The binder covers a surface of a rhodanese-related sulfurtransferase from Rhodobacterales where nonpolar strand residues and loop prolines lie beside several charged side chains. It is an 83-residue minibinder that meets this surface with two helices and their connecting loop. All structures here, and all verdicts on binding, are computed rather than measured.

Target sequence: MKRLLLALAAAVQVVAPAARAGDVVTLAPAAQDLERGEALVVDIREPSEWRETGVLPNAVLVPFRDADSFLAQVGPRLKPGQPIALICRSGRRSAAAAAAIAGRSEHPVVNVAGGMVRLMHEGYRPAPCPVC

Starting binder: QPHPHFESIMDQLLRMLREIRNNPDQFTPGLVAFIQRYLERKLRSVADIDDDDERAELERALRRAMRLLRRRRRELARRAAAQ

This is the structural model for those sequences.
């Protein structure tokens, strides 16, 4: 990318398009690390899923509909440069949501691999949903 | 056994090392702090790996990733001081 962009900049020179920060970082963090608050954790599941399993106590609870509405709801809660960590049930929805929002804001995007199912299999017991 | 497979963890680390080099602007102070805690926890769990060669290889990869994150953190601190 960078080397190709330099070659293109030499050939085109006009207005270099800003390289978008792009890739989603996919990790399998422990619940304890998600609860520390370095990343803003967003649980993108449906409310019935929050009721069924509980939630991470500090998670923002926002079902994912589309990138624009999601970023509008989550944006006011973000600190400068804070990563957005997306969690769903198993990691598939959060991978798709992460891809949809990556590069559309200045906040890095983390996909939580394995979702709530993995956390619970590792022994985590979620807190009751506060808005259920 | 529902353990993370050694190769899966190594693949994740190798991708992260490449991303730090290729997309350094993605690695903000907040992301660096988050990944440091993640790697520290993984490093503590390395002792649970039975195979000596696998354990040593994973430990070396984890420590390398942590060094690159510390270097990135210092770069960010230098940029902040220059402003």
């Amino acid at each position: 990318m960078k080397r190709l962009l330099l070659a293109l900049a030499a050939a085109v020179q006009v207005v270099a398009p800003a390289a978008r920060a792009g890739d989603v970082v996919t990790l399998a963090p422990a619940a304890q690390d998600l609860e520390r608050g370095e990343a803003l954790v967003v649980d993108i599941r449906e409310p019935s899923e929050w009721r069924e399993t509980g939630v991470l106590p500090n998670a923002v609870l926002v079902p994912f509909r589309d990138a624009d509405s999601f970023l509008a709801q989550v944006g006011p809660r973000l600190k400068p440069g804070q990563p957005i960590a997306l969690i769903c049930r198993s990691g598939r929805r959060s991978a798709a949501a992460a891809a949809a929002i990556a590069g559309r804001s200045e906040h890095p995007v983390v996909n939580v691999a394995g979702g709530m199912v993995r956390l619970m299999h590792e022994g985590y017991r979620p807190a009751p949903c506060p808005v259920c | 056994q529902p353990h993370p497979h050694f190769e899966s963890i190594m693949d994740q680390l190798l991708r992260m090392l490449r991303e730090i080099r290729n997309n350094p602007d993605q690695f903000t102070p907040g992301l660096v702090a988050f990944i440091q805690r993640y790697l520290e926890r993984k490093l503590r769990s390395v002792a649970d790996i039975d195979d000596d060669d696998e354990r040593a290889e994973l430990e070396r990869a984890l420590r390398r990733a942590m060094r690159l994150l510390r270097r990135r953190r210092r770069e960010l601190a230098r940029r902040a001081a220059a402003q």

## Step 1: L31->F

Binder L31, on helix 2, rests against target P83 and P108. Introducing L31->F is predicted to leave binding intact, and the starting design remains the running best. The ring also reaches target V25 and V110, but these extra contacts bring no evident benefit.

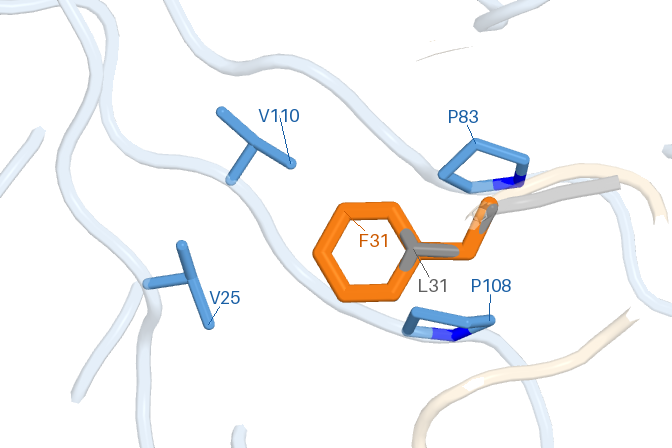
L31->F beside target V25, P83, P108 and V110, with the old side chain overlaid in gray, the new one in orange and target residues in blue. In every panel, a dashed line is a polar contact in that particular model; the description keeps to bonds found in a majority of the models.

## Step 2: L31->F and R41->K

L31->F returns with R41->K. Binder R41 lies along target A30, Q32 and D33, forming a salt bridge with the aspartate. Honestly, this mutant looks like a large step backward in the prediction. No reliable pose emerges. Since L31->F alone is tolerated, I suspect the lysine, which lacks arginine's reach and broad hydrogen-bonding tip.

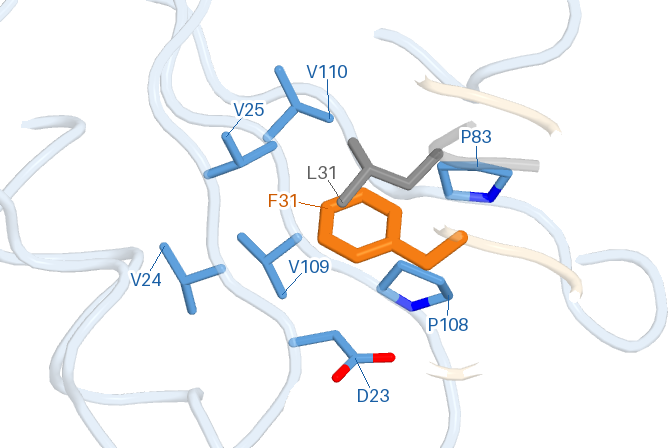
L31->F with target V25, P83, P108 and V110.

## Step 3: E19->Y and F34->G

Binder E19 sits near the like-charged target D23, while F34 nestles among target L27, P29, L34, E38, A39 and V110. Built from the running best, the E19->Y, F34->G variant is predicted to be by far the weaker binder. Its placement is uncertain. Emptying the pocket around the ring is the likely cause, though the tyrosine may contribute.

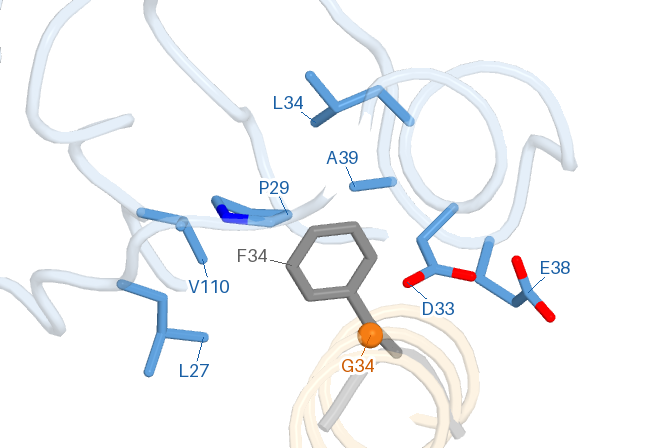
F34->G laid onto the earlier pose, among target L27, P29, L34, A39 and V110.

## Step 4: L31->I and A33->G

Binder L31 leans on target P83 and P108, and A33 only grazes target E38. Introducing L31->I and A33->G is expected to lower binding sharply. The binder shifts, I31 trades target P83 for D23 and V25, and binder T28 loses its hydrogen bond to target G81. Either the beta-branched isoleucine or the flexible glycine could unsettle helix 2.

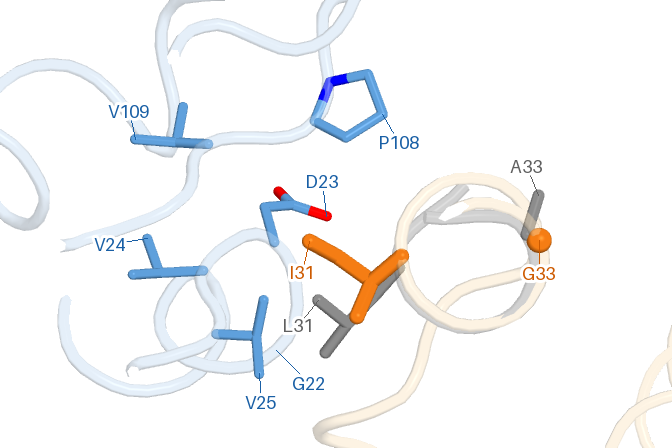
L31->I and A33->G, with the old binder overlaid, near target D23, V25 and P108.

## Step 5: N22->D and L31->E

Binder N22 has no lasting target contact, whereas L31 covers target prolines. The N22->D, L31->E mutant looks like a major setback in the modelling, with no trustworthy pose. Burying a carboxylate against nonpolar rings is probably costly, although the two mutations are not separated.

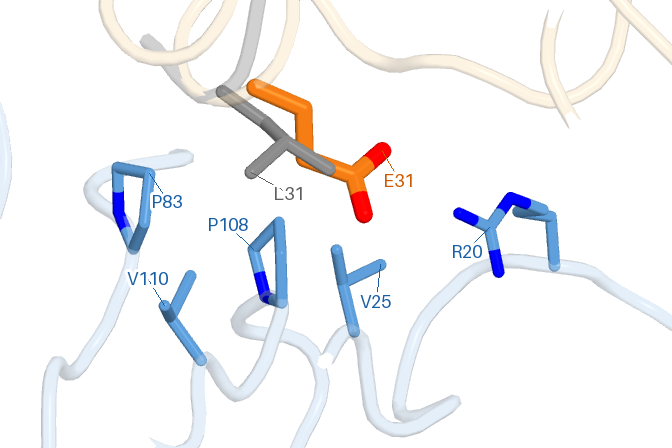
L31->E with target R20, V25, P83, P108 and V110.

## Step 6: F34->L and Y38->H

Binder F34 fills its pocket, and Y38, a turn along, covers target L27, A28 and P29. Against the running best, the F34->L, Y38->H variant is the weaker predicted binder. In a shifted pose, the leucine keeps only target L27, P29 and V110, and the histidine only A28, whose backbone it hydrogen-bonds. That bond apparently cannot repay the lost packing.

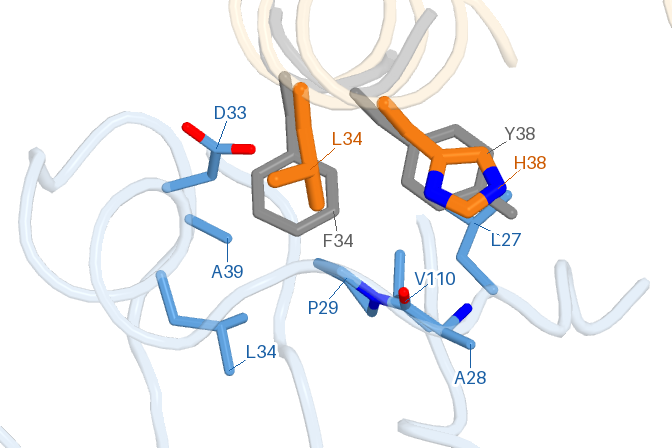
F34->L and Y38->H with target L27, A28, P29 and V110.

## Step 7: Q12->H

Binder Q12, on helix 1, touches target L27. Introducing Q12->H is predicted to raise binding, and this becomes the running best. Histidine contacts both target T26 and L27, and binder R37 now nestles against target E38. A flat, rigid ring may cover this strand better than a flexible amide.

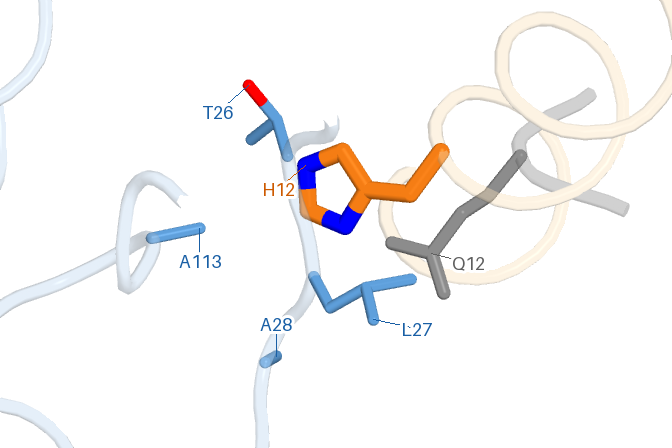
Q12->H with target T26, L27, A28 and A113.

## Step 8: T28->M and G30->Q

Binder T28 hydrogen-bonds to the backbone of target G81 and touches P108, while binder G30 skims target G81 and P83. Honestly, the modelled T28->M, G30->Q mutant looks like a step backward. Glutamine bonds to the backbone of target P80 and lies against G81 and P83, but methionine merely brushes target D23. Losing the threonine's anchor plausibly outweighs the gain.

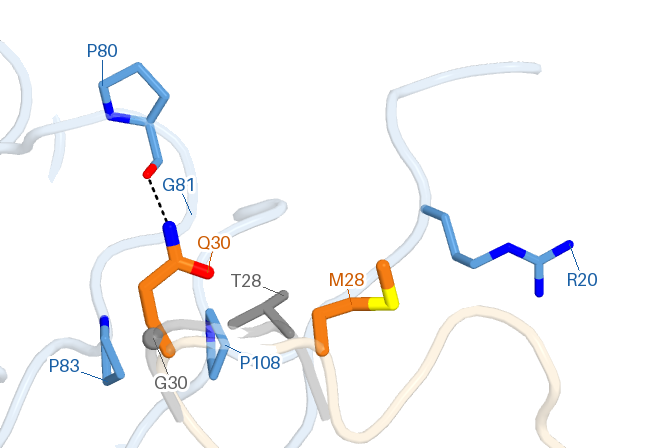
T28->M and G30->Q with target P80, G81, P83 and P108.

## Step 9: F34->Y

This mutation adds a hydroxyl to binder F34, whose pocket includes target P29 and L34. Built from the running best, the F34->Y variant is computed to be the weaker binder. The ring leaves those two residues and picks up target P83, the pose moves, and binder T28 loses its backbone partner. The pocket seems to have little room for a polar tip.

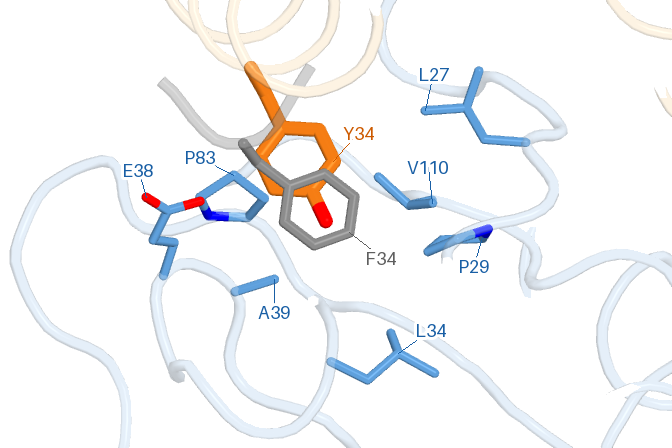
F34->Y among target P29, L34, A39, P83 and V110.

## Step 10: T28->D and L31->Y

Binder T28 and L31 together cover target G81, P83 and P108. Introducing T28->D and L31->Y is predicted to lower binding greatly, leaving no dependable pose. Phenylalanine is tolerated at 31 in step 1, so the added hydroxyl or the aspartate's charge is a likelier cause than ring size.

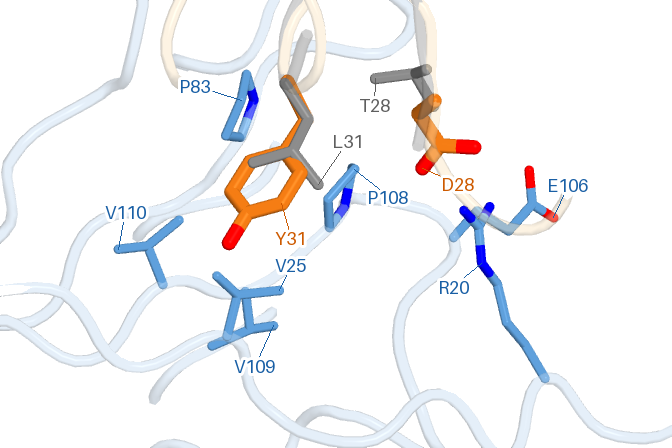
T28->D and L31->Y laid onto the earlier pose, near target V25, P83, E106 and P108.

## Step 11: K42->Q

Binder K42 makes only glancing contact with target A28. The K42->Q mutant looks like a wash in the prediction and is not kept. Glutamine grazes the same alanine, suggesting that the charge matters little here.

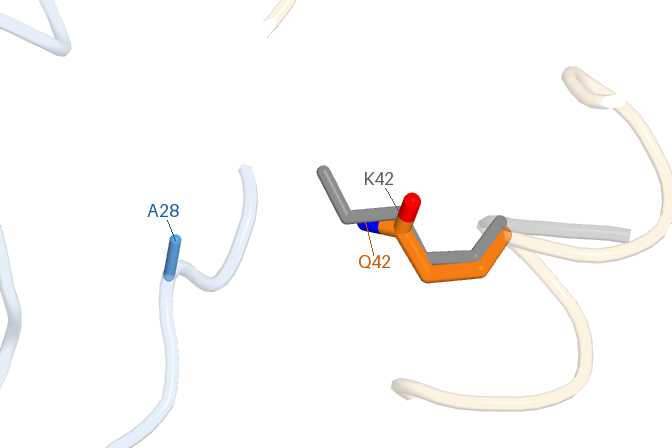
K42->Q beside target A28.

## Step 12: M16->L and Q26->N

Binder M16 lightly touches target V25 and L27, and Q26 rests on target D23, hydrogen-bonding to its backbone. The M16->L, Q26->N variant is the stronger predicted binder and becomes the running best, with H12 retained. Leucine brushes only target V25, and asparagine keeps the bond without the packing. A shorter amide may cost less to hold still, but the contacts neither explain the gain nor say which mutation supplies it.

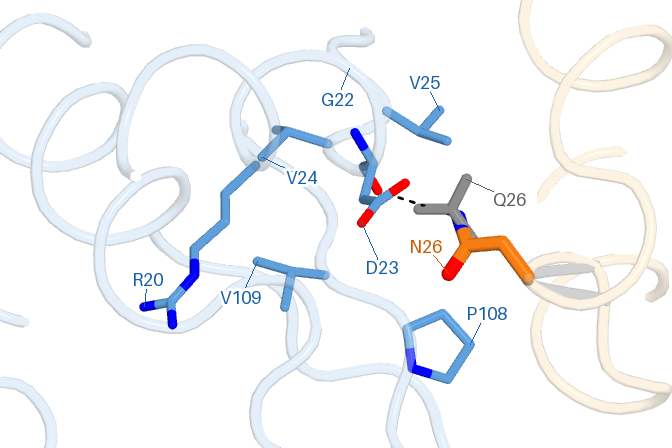
Q26->N with target G22, D23, V24 and V25.

## Step 13: T28->S and F34->Y

Binder T28 still holds target G81 and P108, and F34 sits among target P29, L34, E38, A39 and V110. Introducing T28->S and F34->Y is expected to lower binding. Serine bonds to target D23 instead, and tyrosine again leaves target P29 and L34 as the binder shifts. This resembles step 9, so the tyrosine may be enough to explain it.

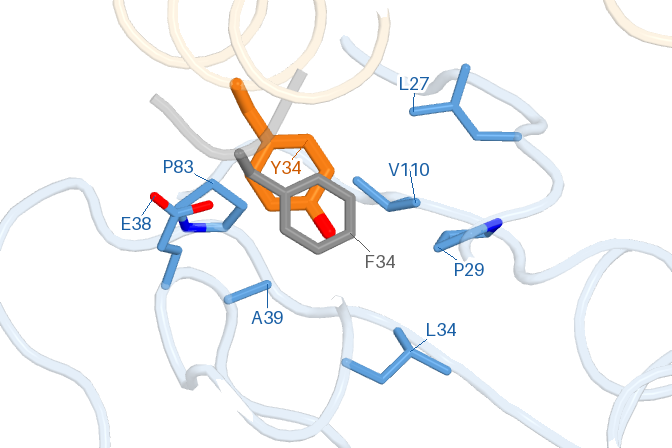
F34->Y with target L27, P29, L34 and P83.

## Step 14: I9->M and F34->Y

Binder I9 has no consistent target contact, while F34 occupies the pocket. Honestly, the I9->M, F34->Y mutant looks like a large predicted loss. Tyrosine repeats its displacement, and binder H12 leaves target T26 and L27. Methionine finds no steady partner, so its contacts do not explain the larger drop.

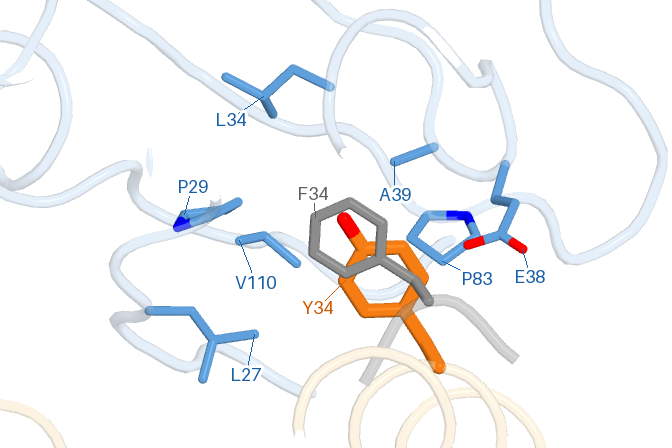
F34->Y with target L27, E38, A39, P83 and V110.

## Step 15: G30->S and R37->F

Binder G30 just reaches target P83. Binder R37 lies against the like-charged target R36 and forms a salt bridge with target E38. Built from the running best, the G30->S, R37->F variant is much the weaker binder as modelled. Serine bonds to the backbone of target G81, and phenylalanine meets target D33, R36 and G37. The pose shifts, and both the salt bridge and the hydrogen bond from binder N26 disappear. Lost charge pairing or crowding at position 30 could be responsible.

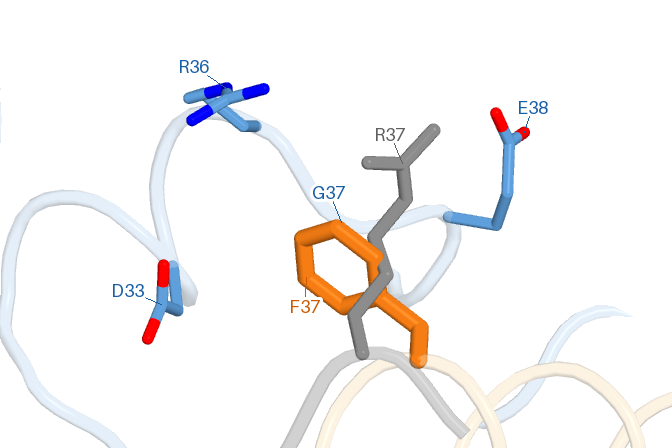
R37->F with target D33, R36, G37 and E38.

## Step 16: S45->R

Binder S45 lies farther along helix 2, without a stable target contact. Introducing S45->R is predicted to leave binding intact, and the running best stands. Arginine finds no lasting partner either, presumably because the position is outside the interface.

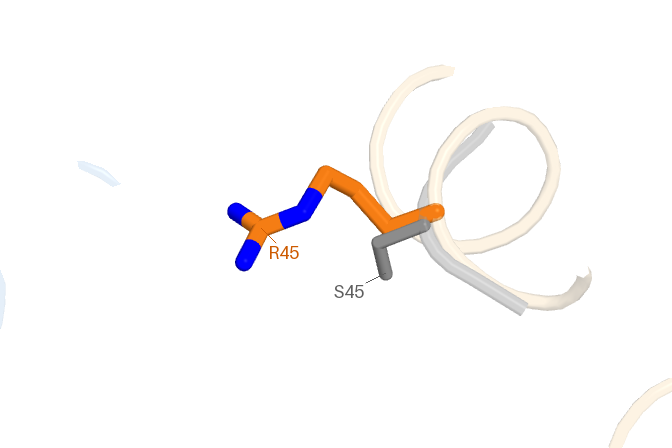
S45->R with the old binder overlaid and no target residue close enough to draw.

## Step 17: H12->S and N26->Y

Binder H12 covers target T26 and L27, and N26 bonds to the backbone of target D23. The computed H12->S, N26->Y mutant looks like a step backward. Tyrosine spreads over target A19, D23, V25 and P108 and bonds to the V109 backbone, but serine loses touch with the target. Giving up the histidine may be the main cost, though the tyrosine could share the blame.

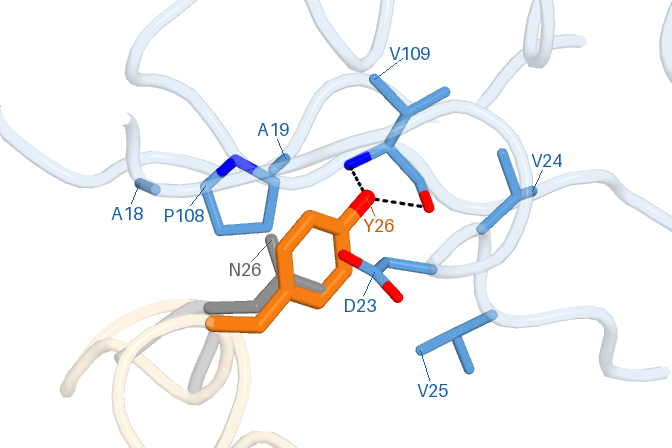
N26->Y with target A19, D23, V25, P108 and V109.

## Step 18: H5->Q and F34->Y

Binder H5 has no steady hold on the target, unlike F34 in its pocket. Against the running best, the H5->Q, F34->Y variant is the weaker predicted binder. Glutamine just grazes target E122, tyrosine again leaves target P29 and L34, and binder N26 loses its hydrogen bond in the shifted pose. The hydroxyl remains the likeliest cause.

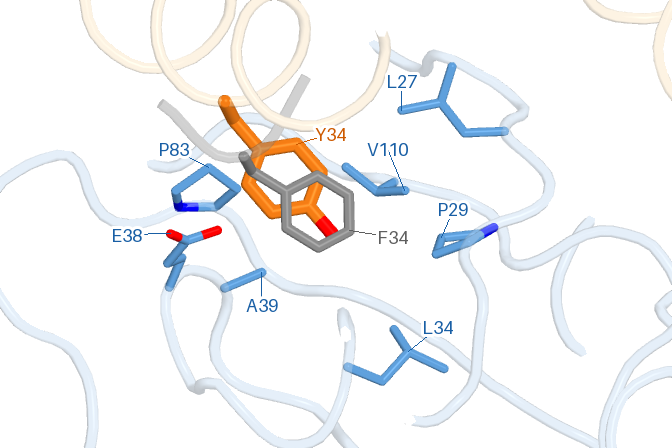
F34->Y with target P29, L34, E38, P83 and V110.

## What the target wants

The best design comes from step 12 and carries Q12->H, M16->L and Q26->N. It is predicted to bind far better than the start, with a confidently modelled interface.

Final binder: QPHPHFESIMDHLLRLLREIRNNPDNFTPGLVAFIQRYLERKLRSVADIDDDDERAELERALRRAMRLLRRRRRELARRAAAQ

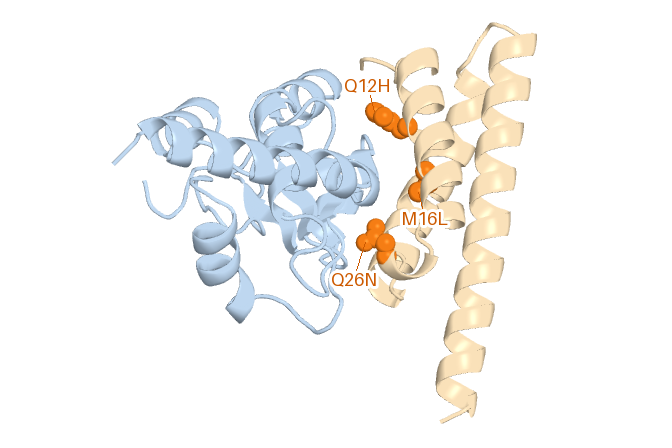
The final complex, with the target pale blue, the binder pale orange and the side chains from Q12->H, M16->L and Q26->N as orange spheres.

The predictions favor a nonpolar center on binder helix 2: phenylalanine at 34 among target P29, L34, A39 and V110, tyrosine at 38 over target L27 to P29, and leucine at 31 on target P83 and P108, where phenylalanine is also tolerated. Alongside, arginines at binder 37 and 41 pair with target E38 and D33. Histidine at binder 12 suits target T26 and L27, while short polar loop residues, N26 and T28, bond to the target backbone at D23 and G81. The case is firmest for binder 12 and 34, where single mutations change the outcome. Most other preferences, including leucine at 16, rest on paired mutations.

The predictions disfavor adding a hydroxyl to binder F34, and variants that shrink it, put polar groups at 31, or replace T28 or either arginine also fare worse. The mutations tried at the peripheral positions 42 and 45 make little difference. Extra contacts alone are a poor guide, and every variant seen to shift the pose is predicted to bind more weakly.